# Minibinder design against a Robinsoniella HPt domain-containing protein

This site on an HPt domain-containing protein from Robinsoniella poses a mixed chemical problem: aromatic and aliphatic side chains lie among charged and polar ones. A binder has to cover the nonpolar surface without stranding polar groups away from water. All structures and outcomes here are computed, and real binding may differ.

Target sequence: MEIKNVYEELGQENYSAVKDRFCGNEKLLEKFVKKFLLDPTYEKLEESVSAGDRQGIEINAHTLKGVAGNLGFCSLQSECAELVGCIRLDNNEQIPELFERVKSTYTNIIQVIKKLD

Starting 94-residue minibinder: MTNKEAAEELKKRLKKSLDDKEMEQIIKDLAKVVSAANIFGRVATLMDEGVDKKLLRKFLKVMEKLADEEAKGGSDFWENLHGGAIFLLFNLNQ

Predicted structure:
């Protein structure tokens, strides 16, 4: 599967706009999308949620939001933003539901990215 | 200005002689006119072109620190830039 088809399958930010961000260099974009598979931030977020570590949740959701935004993973970006907002407003009751949305979106993105040759 | 021209402009401004405050000013100037995602893309392009890793590491560390401080106000721009800087630093150190 080519990098263009990954963005088409995900149906998030327009591929042309993301490619332009990387100066039209599809190989560079693909390289960094593949490096997202190795990024430790989601795993750290998951560990923080499991441990009830509110500071860890905020730090790692905030970082993942930024990485997602830069790569055009808009739904993941938005869901991470909600989770950060939840921590900052001390609204702990919604954390499990919000994290499950993050997990679902992240897992789908990873599964699609793994289809790259 | 195309994104390719923008990456070249950034490359010309980044010199080993720059101190942290001068690098902060470059980032603040960019923040006035382009998105965090666009800045991320410019730096990623320079990394791929093999620009001096020590220079890029210094610039990204300044960016990470500045963006972390500015993001405390809840700004999406600085939060996105902060996450991007951390991601690029991780990948630069590979």
């Amino acid at each position: 599967m080519e990098i263009k088809n990954v963005y088409e399958e995900l149906g998030q930010e327009n591929y042309s706009a993301v490619k332009d961000r990387f100066c039209g260099n599809e190989k560079l974009l693909e390289k960094f999308v593949k490096k997202f598979l190795l990024d430790p931030t989601y795993e750290k977020l998951e560990e923080s949620v499991s441990a009830g570590d509110r500071q860890g949740i905020e730090i790692n959701a905030h970082t993942l939001k930024g990485v997602a935004g830069n790569l055009g993973f808009c739904s993941l970006q938005s869901e991470c933003a909600e989770l950060v907002g939840c921590i900052r407003l001390d609204n702990n009751e919604q954390i499990p539901e919000l994290f499950e949305r993050v997990k679902s979106t992240y897992t789908n993105i990873i599964q699609v990215i793994k289809k790259l040759d | 200005m195309t994104n390719k021209e923008a990456a070249e402009e950034l490359k010309k401004r980044l010199k080993k002689s720059l101190d942290d405050k001068e690098m902060e000013q470059i980032i603040k100037d960019l923040a006035k006119v382009v998105s965090a995602a666009n800045i991320f893309g410019r730096v990623a392009t320079l990394m791929d072109e093999g620009v001096d890793k020590k220079l890029l590491r210094k610039f990204l560390k300044v960016m990470e620190k500045l963006a972390d401080e500015e993001a405390k106000g809840g700004s999406d721009f600085w939060e996105n830039l902060h996450g991007g800087a951390i991601f690029l630093l991780f990948n630069l150190n590979q």

Each design mutates the working design, meaning the best so far, and is compared with it.

## Design 1

The Asn3Lys/Ala37Ile variant is predicted to be the weaker binder. In helix 1, Lys3 gains a salt bridge to target Asp20 but gives up asparagine's hydrogen bond to that backbone and its contact with target Cys23. Binder Lys4 and Thr45 also leave Cys23, a possible cost. Ile37, in helix 3, meets target Arg21 as alanine does.

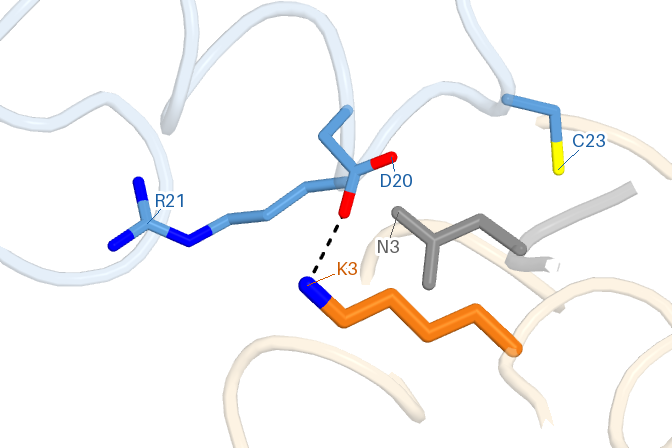
Asn3Lys near target Asp20, Arg21 and Cys23, with the old side chain gray, the new one orange and target residues blue. In every panel, a dashed line is a polar contact in that particular model; only those that persist from model to model count as bonds in the text.

## Design 2

For predicted binding, Ala36Gly/Ala37Leu/Asn80Asp/Leu88Gln is strongly detrimental. The variant cannot be placed reliably, so explanations are tentative. In helix 5, Asp80 cannot donate side-chain hydrogen bonds as asparagine can near target Gln77, and Gln88 replaces a nonpolar partner of target Phe32.

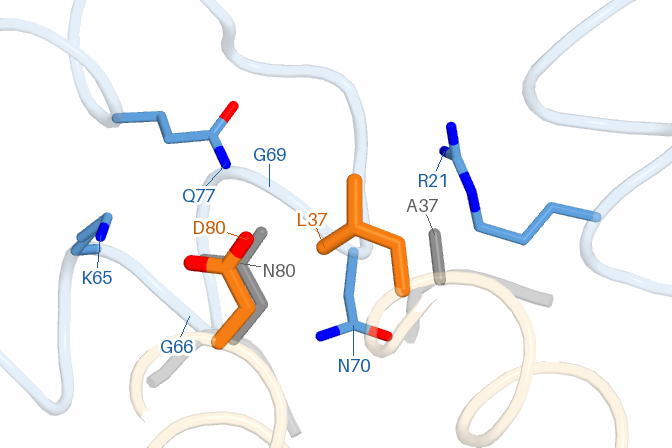
Asn80Asp and Ala37Leu with target Arg21, Asn70 and Gln77.

## Design 3

Glu79Met/Gly83Gln/Phe87Met/Gln94Arg behaves in the model much like the working design and is not kept. Met79 loses the salt bridges to target Lys65 and Arg88, Met87 covers less than phenylalanine, and Arg94 approaches like charges on target Lys31 and Lys35. New contacts may compensate, including binder Gln83 against target Thr63.

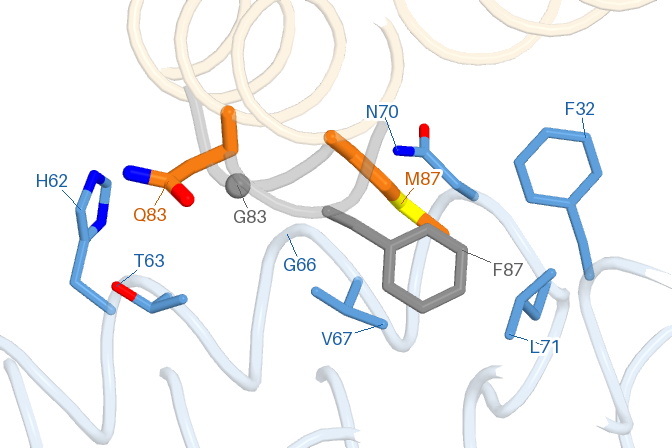
Phe87Met and Gly83Gln with target Phe32, Thr63 and Val67.

## Design 4

The His82Arg variant is expected to bind better and becomes the working design. This helix 5 position trades packing and a hydrogen bond with target His62 for a hydrogen bond to target Thr63. Arginine's longer, flexible side chain may reach a better-placed partner.

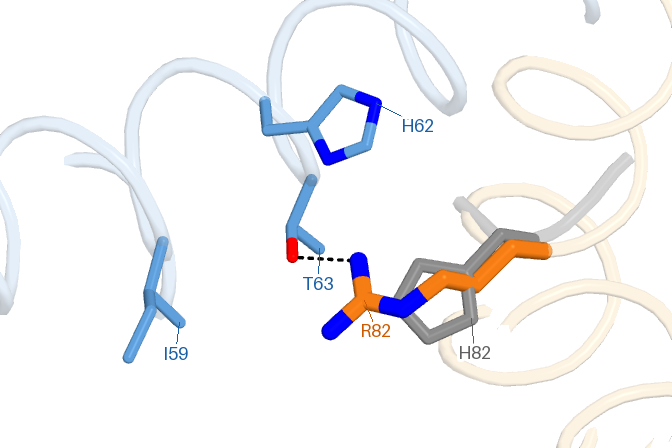
His82Arg beside target His62 and Thr63.

## Design 5

Introducing Ala7Leu/Ala37Asp/Met47Gly/Asp48Glu brings a steep decline in predicted binding. Binder Asp37 and Glu48 form salt bridges to target Arg21 and Lys31, and Leu7 reaches target Cys23 as binder Lys4 and Thr45 leave it. Gly47 loses methionine's contact with target Phe32 and may loosen helix 3, plausibly outweighing the gains.

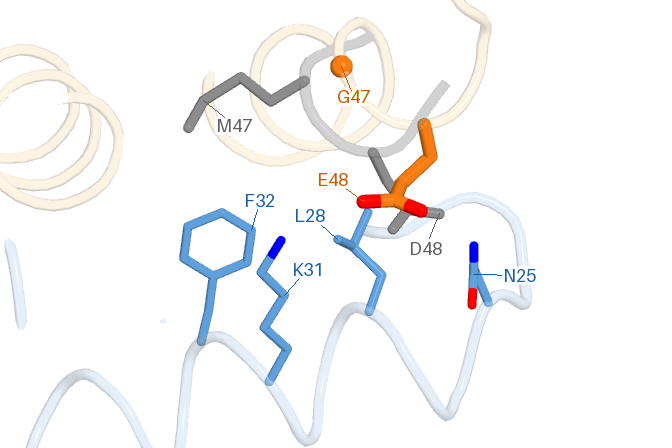
Asp48Glu and Met47Gly with target Leu28, Lys31 and Phe32.

## Design 6

Asn3Gln/Glu64Arg is probably the stronger binder and is carried forward. Gln3, one methylene longer, moves the backbone hydrogen bond from target Asp20 to Arg21 and lies against Arg21 and Cys23. Position 64, in helix 4, has no lasting target contact either way, so Gln3 is the likelier cause, though it is not tested alone.

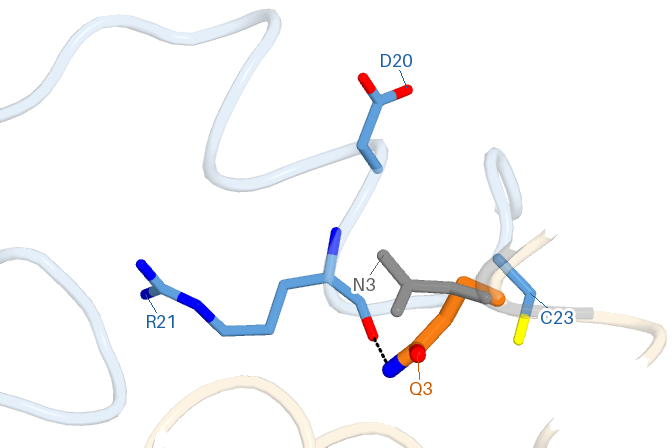
Asn3Gln beside target Asp20, Arg21 and Cys23.

## Design 7

Phe40Gln/Asn80Thr/Gly83Val/Phe87Arg is highly detrimental to modelled binding, and no dependable binding position emerges. Binder Phe40 normally covers target Phe22 and Leu71, while Phe87 covers target Phe32, Phe36 and Val67. Making both polar probably removes much of the hydrophobic contact.

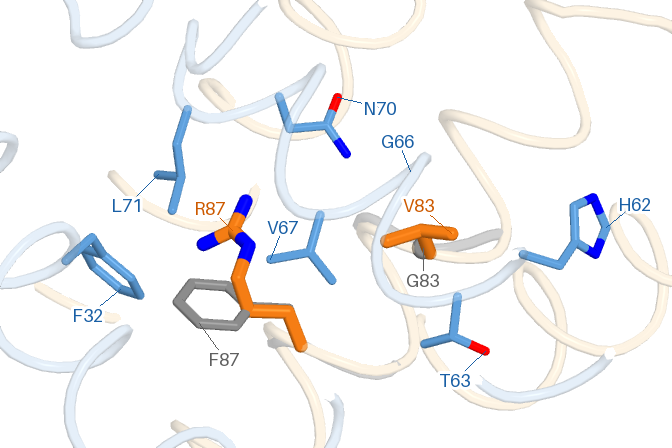
Phe87Arg and Gly83Val, laid onto the earlier design's pose, with target Phe32, Gly66 and Val67.

## Design 8

Lys4Arg/Ala36Val behaves as a badly compromised binder in the prediction. Arg4 only grazes target Cys23, where lysine packs, and position 36 stays marginal to target Asn70. Binder Gln3, Asp48 and Asn80 lose polar links to target Arg21, Lys31 and Gln77, but the contacts do not reveal why.

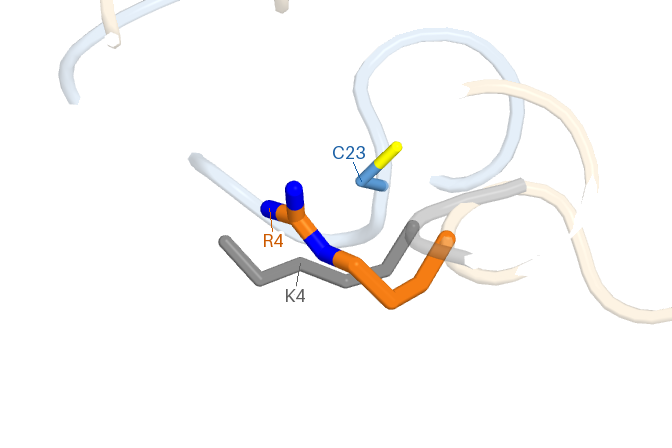
Lys4Arg beside target Cys23.

## Design 9

The Leu18Ala/Lys58Arg/Asn80Gln/Asn91Val variant is predicted to bind better, and all four mutations are kept. Gln80 retains asparagine's hydrogen bonds, adds another to target Asn70 and rests against target Gly69 and Asn70. Nonpolar Val91 touches target Phe32 as well as Lys35. Either could explain the gain, while positions 18 and 58 have no persistent target contact.

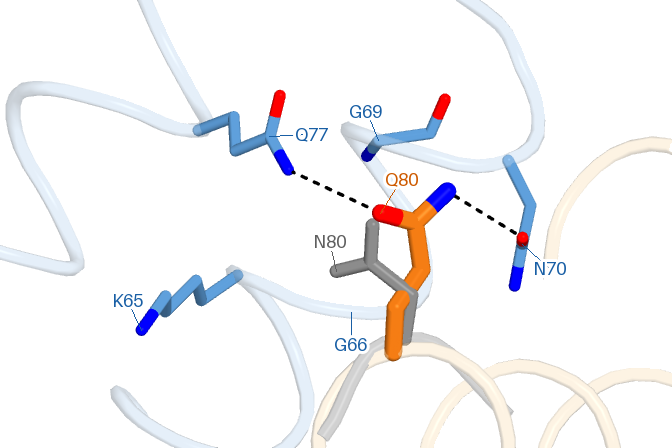
Asn80Gln with target Gly69, Asn70 and Gln77.

## Design 10

With Asp76Glu/Gln80Asn/Arg82His/Phe90Pro, expected binding falls sharply. The reversions at 80 and 82 weaken the links to target Asn70, Gln77 and Thr63. Glu76 swaps a salt bridge with target Lys65 for a hydrogen bond to Gln77. Pro90 abandons target Leu38, Asp39 and Pro40 and may distort helix 5.

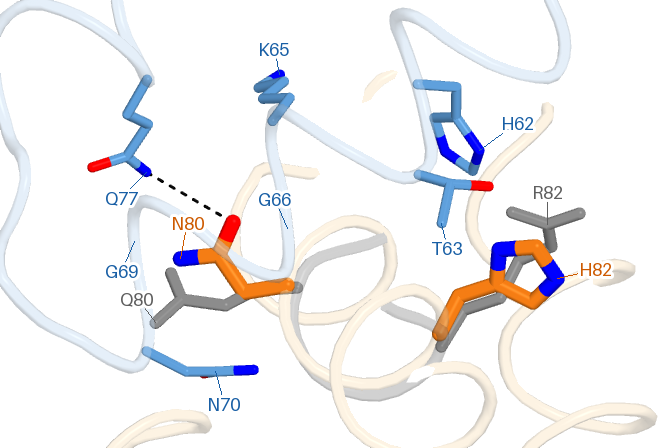
Gln80Asn and Arg82His with target His62, Thr63, Asn70 and Gln77.

## Design 11

Lys4His/Gln80Phe/Phe87Trp/Leu88Arg is probably a much weaker binder. Trp87 retains phenylalanine's contacts and adds target Phe32. However, Phe80 cannot make glutamine's side-chain hydrogen bonds, and His4 leaves target Cys23. Arg88 hydrogen-bonds to target Asn70 but puts a charge against Phe32, which may be costly.

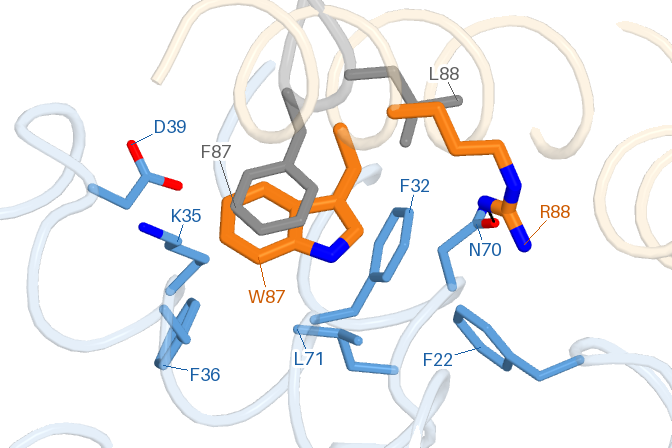
Phe87Trp and Leu88Arg with target Phe32, Phe36 and Asn70.

## Design 12

For computed binding, Lys4His/Met47Asp/Asp48Pro/Phe90Thr is severely detrimental. His4 stays on target Cys23 here, but Asp47 leaves target Phe32 and Thr90 leaves the patch around target Pro40, suggesting that both sites prefer larger nonpolar groups. Pro48 forfeits the salt bridge to target Lys31 and may kink helix 3.

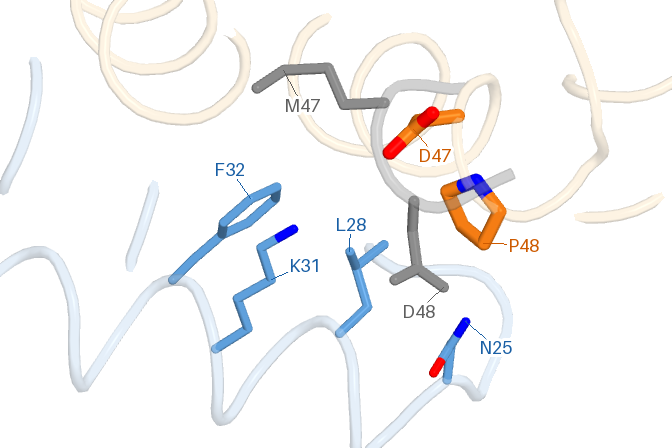
Asp48Pro and Met47Asp with target Leu28, Lys31 and Phe32.

## Design 13

Phe40Ser/Asp48Ala/Ile86Glu/Phe90Arg is modelled as a far poorer binder. Ser40 vacates target Phe22 and Leu71, Ala48 cannot pair with target Lys31, and Glu86 brings a charge against target Thr63. Arg90 bonds with target Asp39 and Thr41 but nears the like charge of Lys44. These new bonds apparently cannot repay the losses.

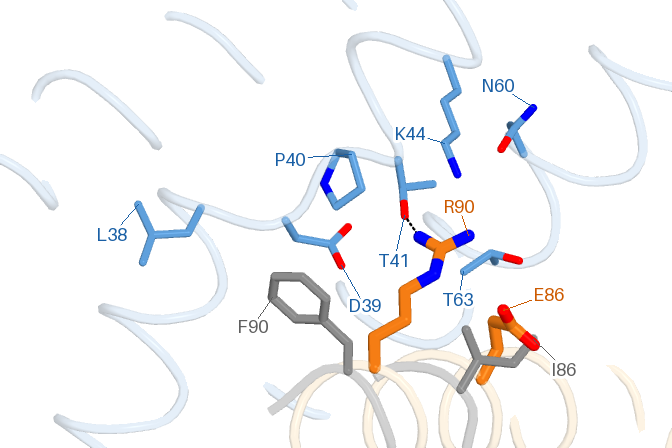
Phe90Arg and Ile86Glu with target Asp39, Thr41, Lys44 and Thr63.

## Design 14

The Ala37His/Ala44Ile variant is predicted to bind much worse. His37 adds a hydrogen bond to target Arg21, and Ile44 reaches target Leu28 besides Phe22 and Phe32. Yet binder Phe40 loses target Leu71 and binder Asp48 loses target Lys31, so the added bulk may keep helix 3 from seating closely.

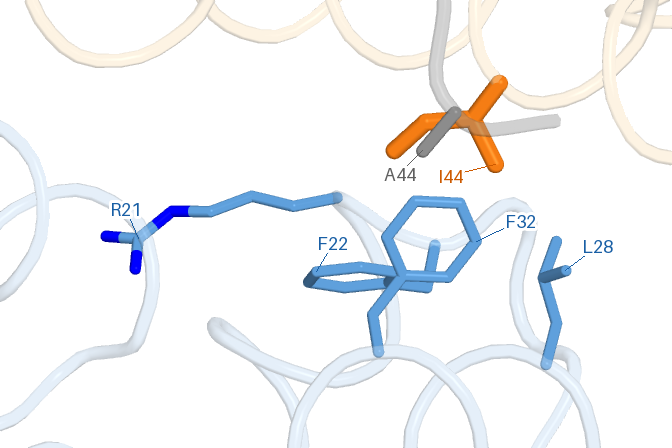
Ala44Ile among target Phe22, Leu28 and Phe32.

## Design 15

Introducing Gly41Glu/Gly83Glu gives a large drop in predicted binding. Glu41, in helix 3, contacts target Phe22 and Cys23 and hydrogen-bonds to Asn25, while Glu83 only brushes target Asn70. The binder shifts, and its Gln3 loses the hydrogen bond to target Arg21. Long, charged side chains may not fit where these glycines face the target.

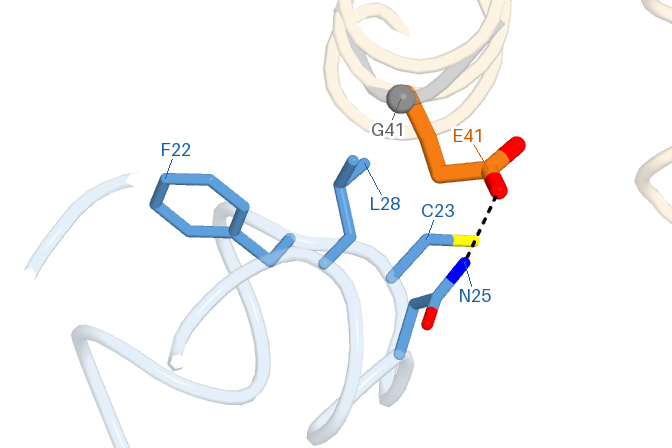
Gly41Glu with target Phe22, Cys23 and Asn25, the old binder laid onto the new pose.

## Design 16

Phe87Thr/Val91Leu is expected to be a far weaker binder. Leu91 keeps valine's contacts, but Thr87 loses target Lys35, Phe36, Asp39, Val67 and Leu71. Threonine is probably too small and polar to fill this pocket.

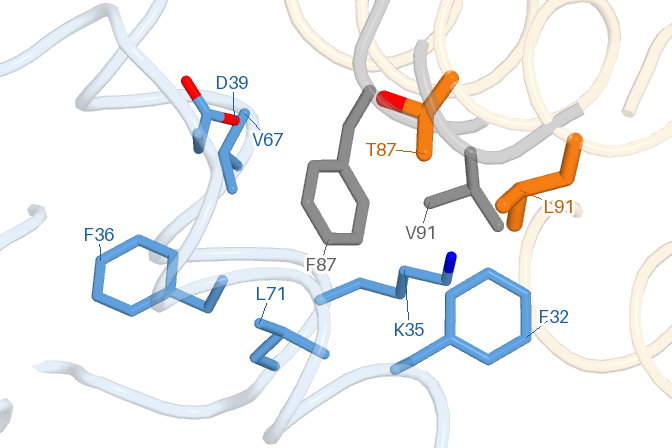
Phe87Thr and Val91Leu with target Phe32, Lys35, Phe36 and Val67.

## Design 17

Gly83Ile/Phe90Leu is detrimental to predicted binding. Ile83 gains packing against target His62, Thr63, Gly66 and Val67, but Leu90 does not hold phenylalanine's patch around target Pro40. Binder Met47 also leaves target Phe32. Either the missing ring or crowding at 83 could be responsible.

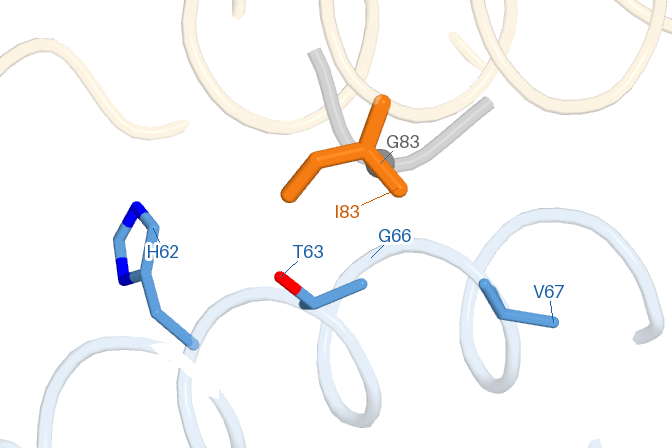
Gly83Ile against target His62, Thr63, Gly66 and Val67.

## The final design

Design 9 is the best overall, carrying Asn3Gln/Leu18Ala/Lys58Arg/Glu64Arg/Asn80Gln/His82Arg/Asn91Val. It is predicted to bind far better than the starting design, with a confidently modelled interface.

Final sequence: MTQKEAAEELKKRLKKSADDKEMEQIIKDLAKVVSAANIFGRVATLMDEGVDKKLLRRFLKVMRKLADEEAKGGSDFWEQLRGGAIFLLFVLNQ

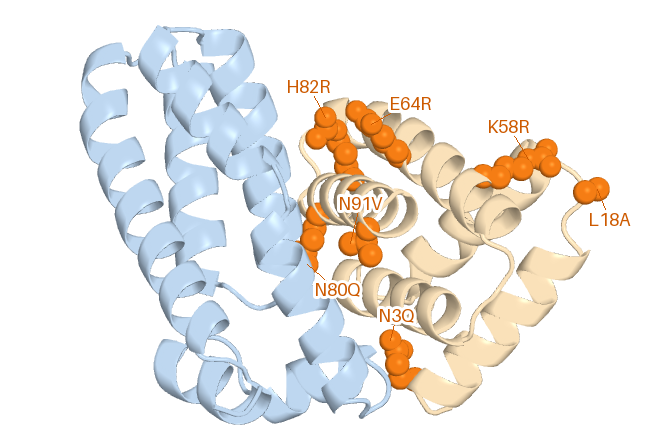
The final complex, with the target pale blue, the binder pale orange and side chains that differ from the start as orange spheres.

## What the predictions favor

The predictions favor a hydrophobic center on binder helices 3 and 5. Phe40 covers target Phe22 and Leu71, Phe87 fills the pocket at target Phe36 and Val67, and Phe90 covers target Pro40. Met47, Leu88 and Val91 surround target Phe32. Position 87 appears to need nonpolar bulk, with methionine tolerated in one combination.

At the edges, they favor long hydrogen-bonding side chains: Gln3 for the target Arg21 backbone, Gln80 for target Asn70 and Gln77, and Arg82 for target Thr63. Only His82Arg is tested alone. Binder Lys4 on target Cys23, and the salt bridges from binder Asp48 and Asp76 to target Lys31 and Lys65, are best left in place.

Small residues look safest at binder positions 36, 37, 41, 44 and 83, although Gln83 appears in a neutral design. The predictions argue against prolines in the contact helices, small or charged replacements in the hydrophobic center, and new salt bridges gained at the expense of close packing.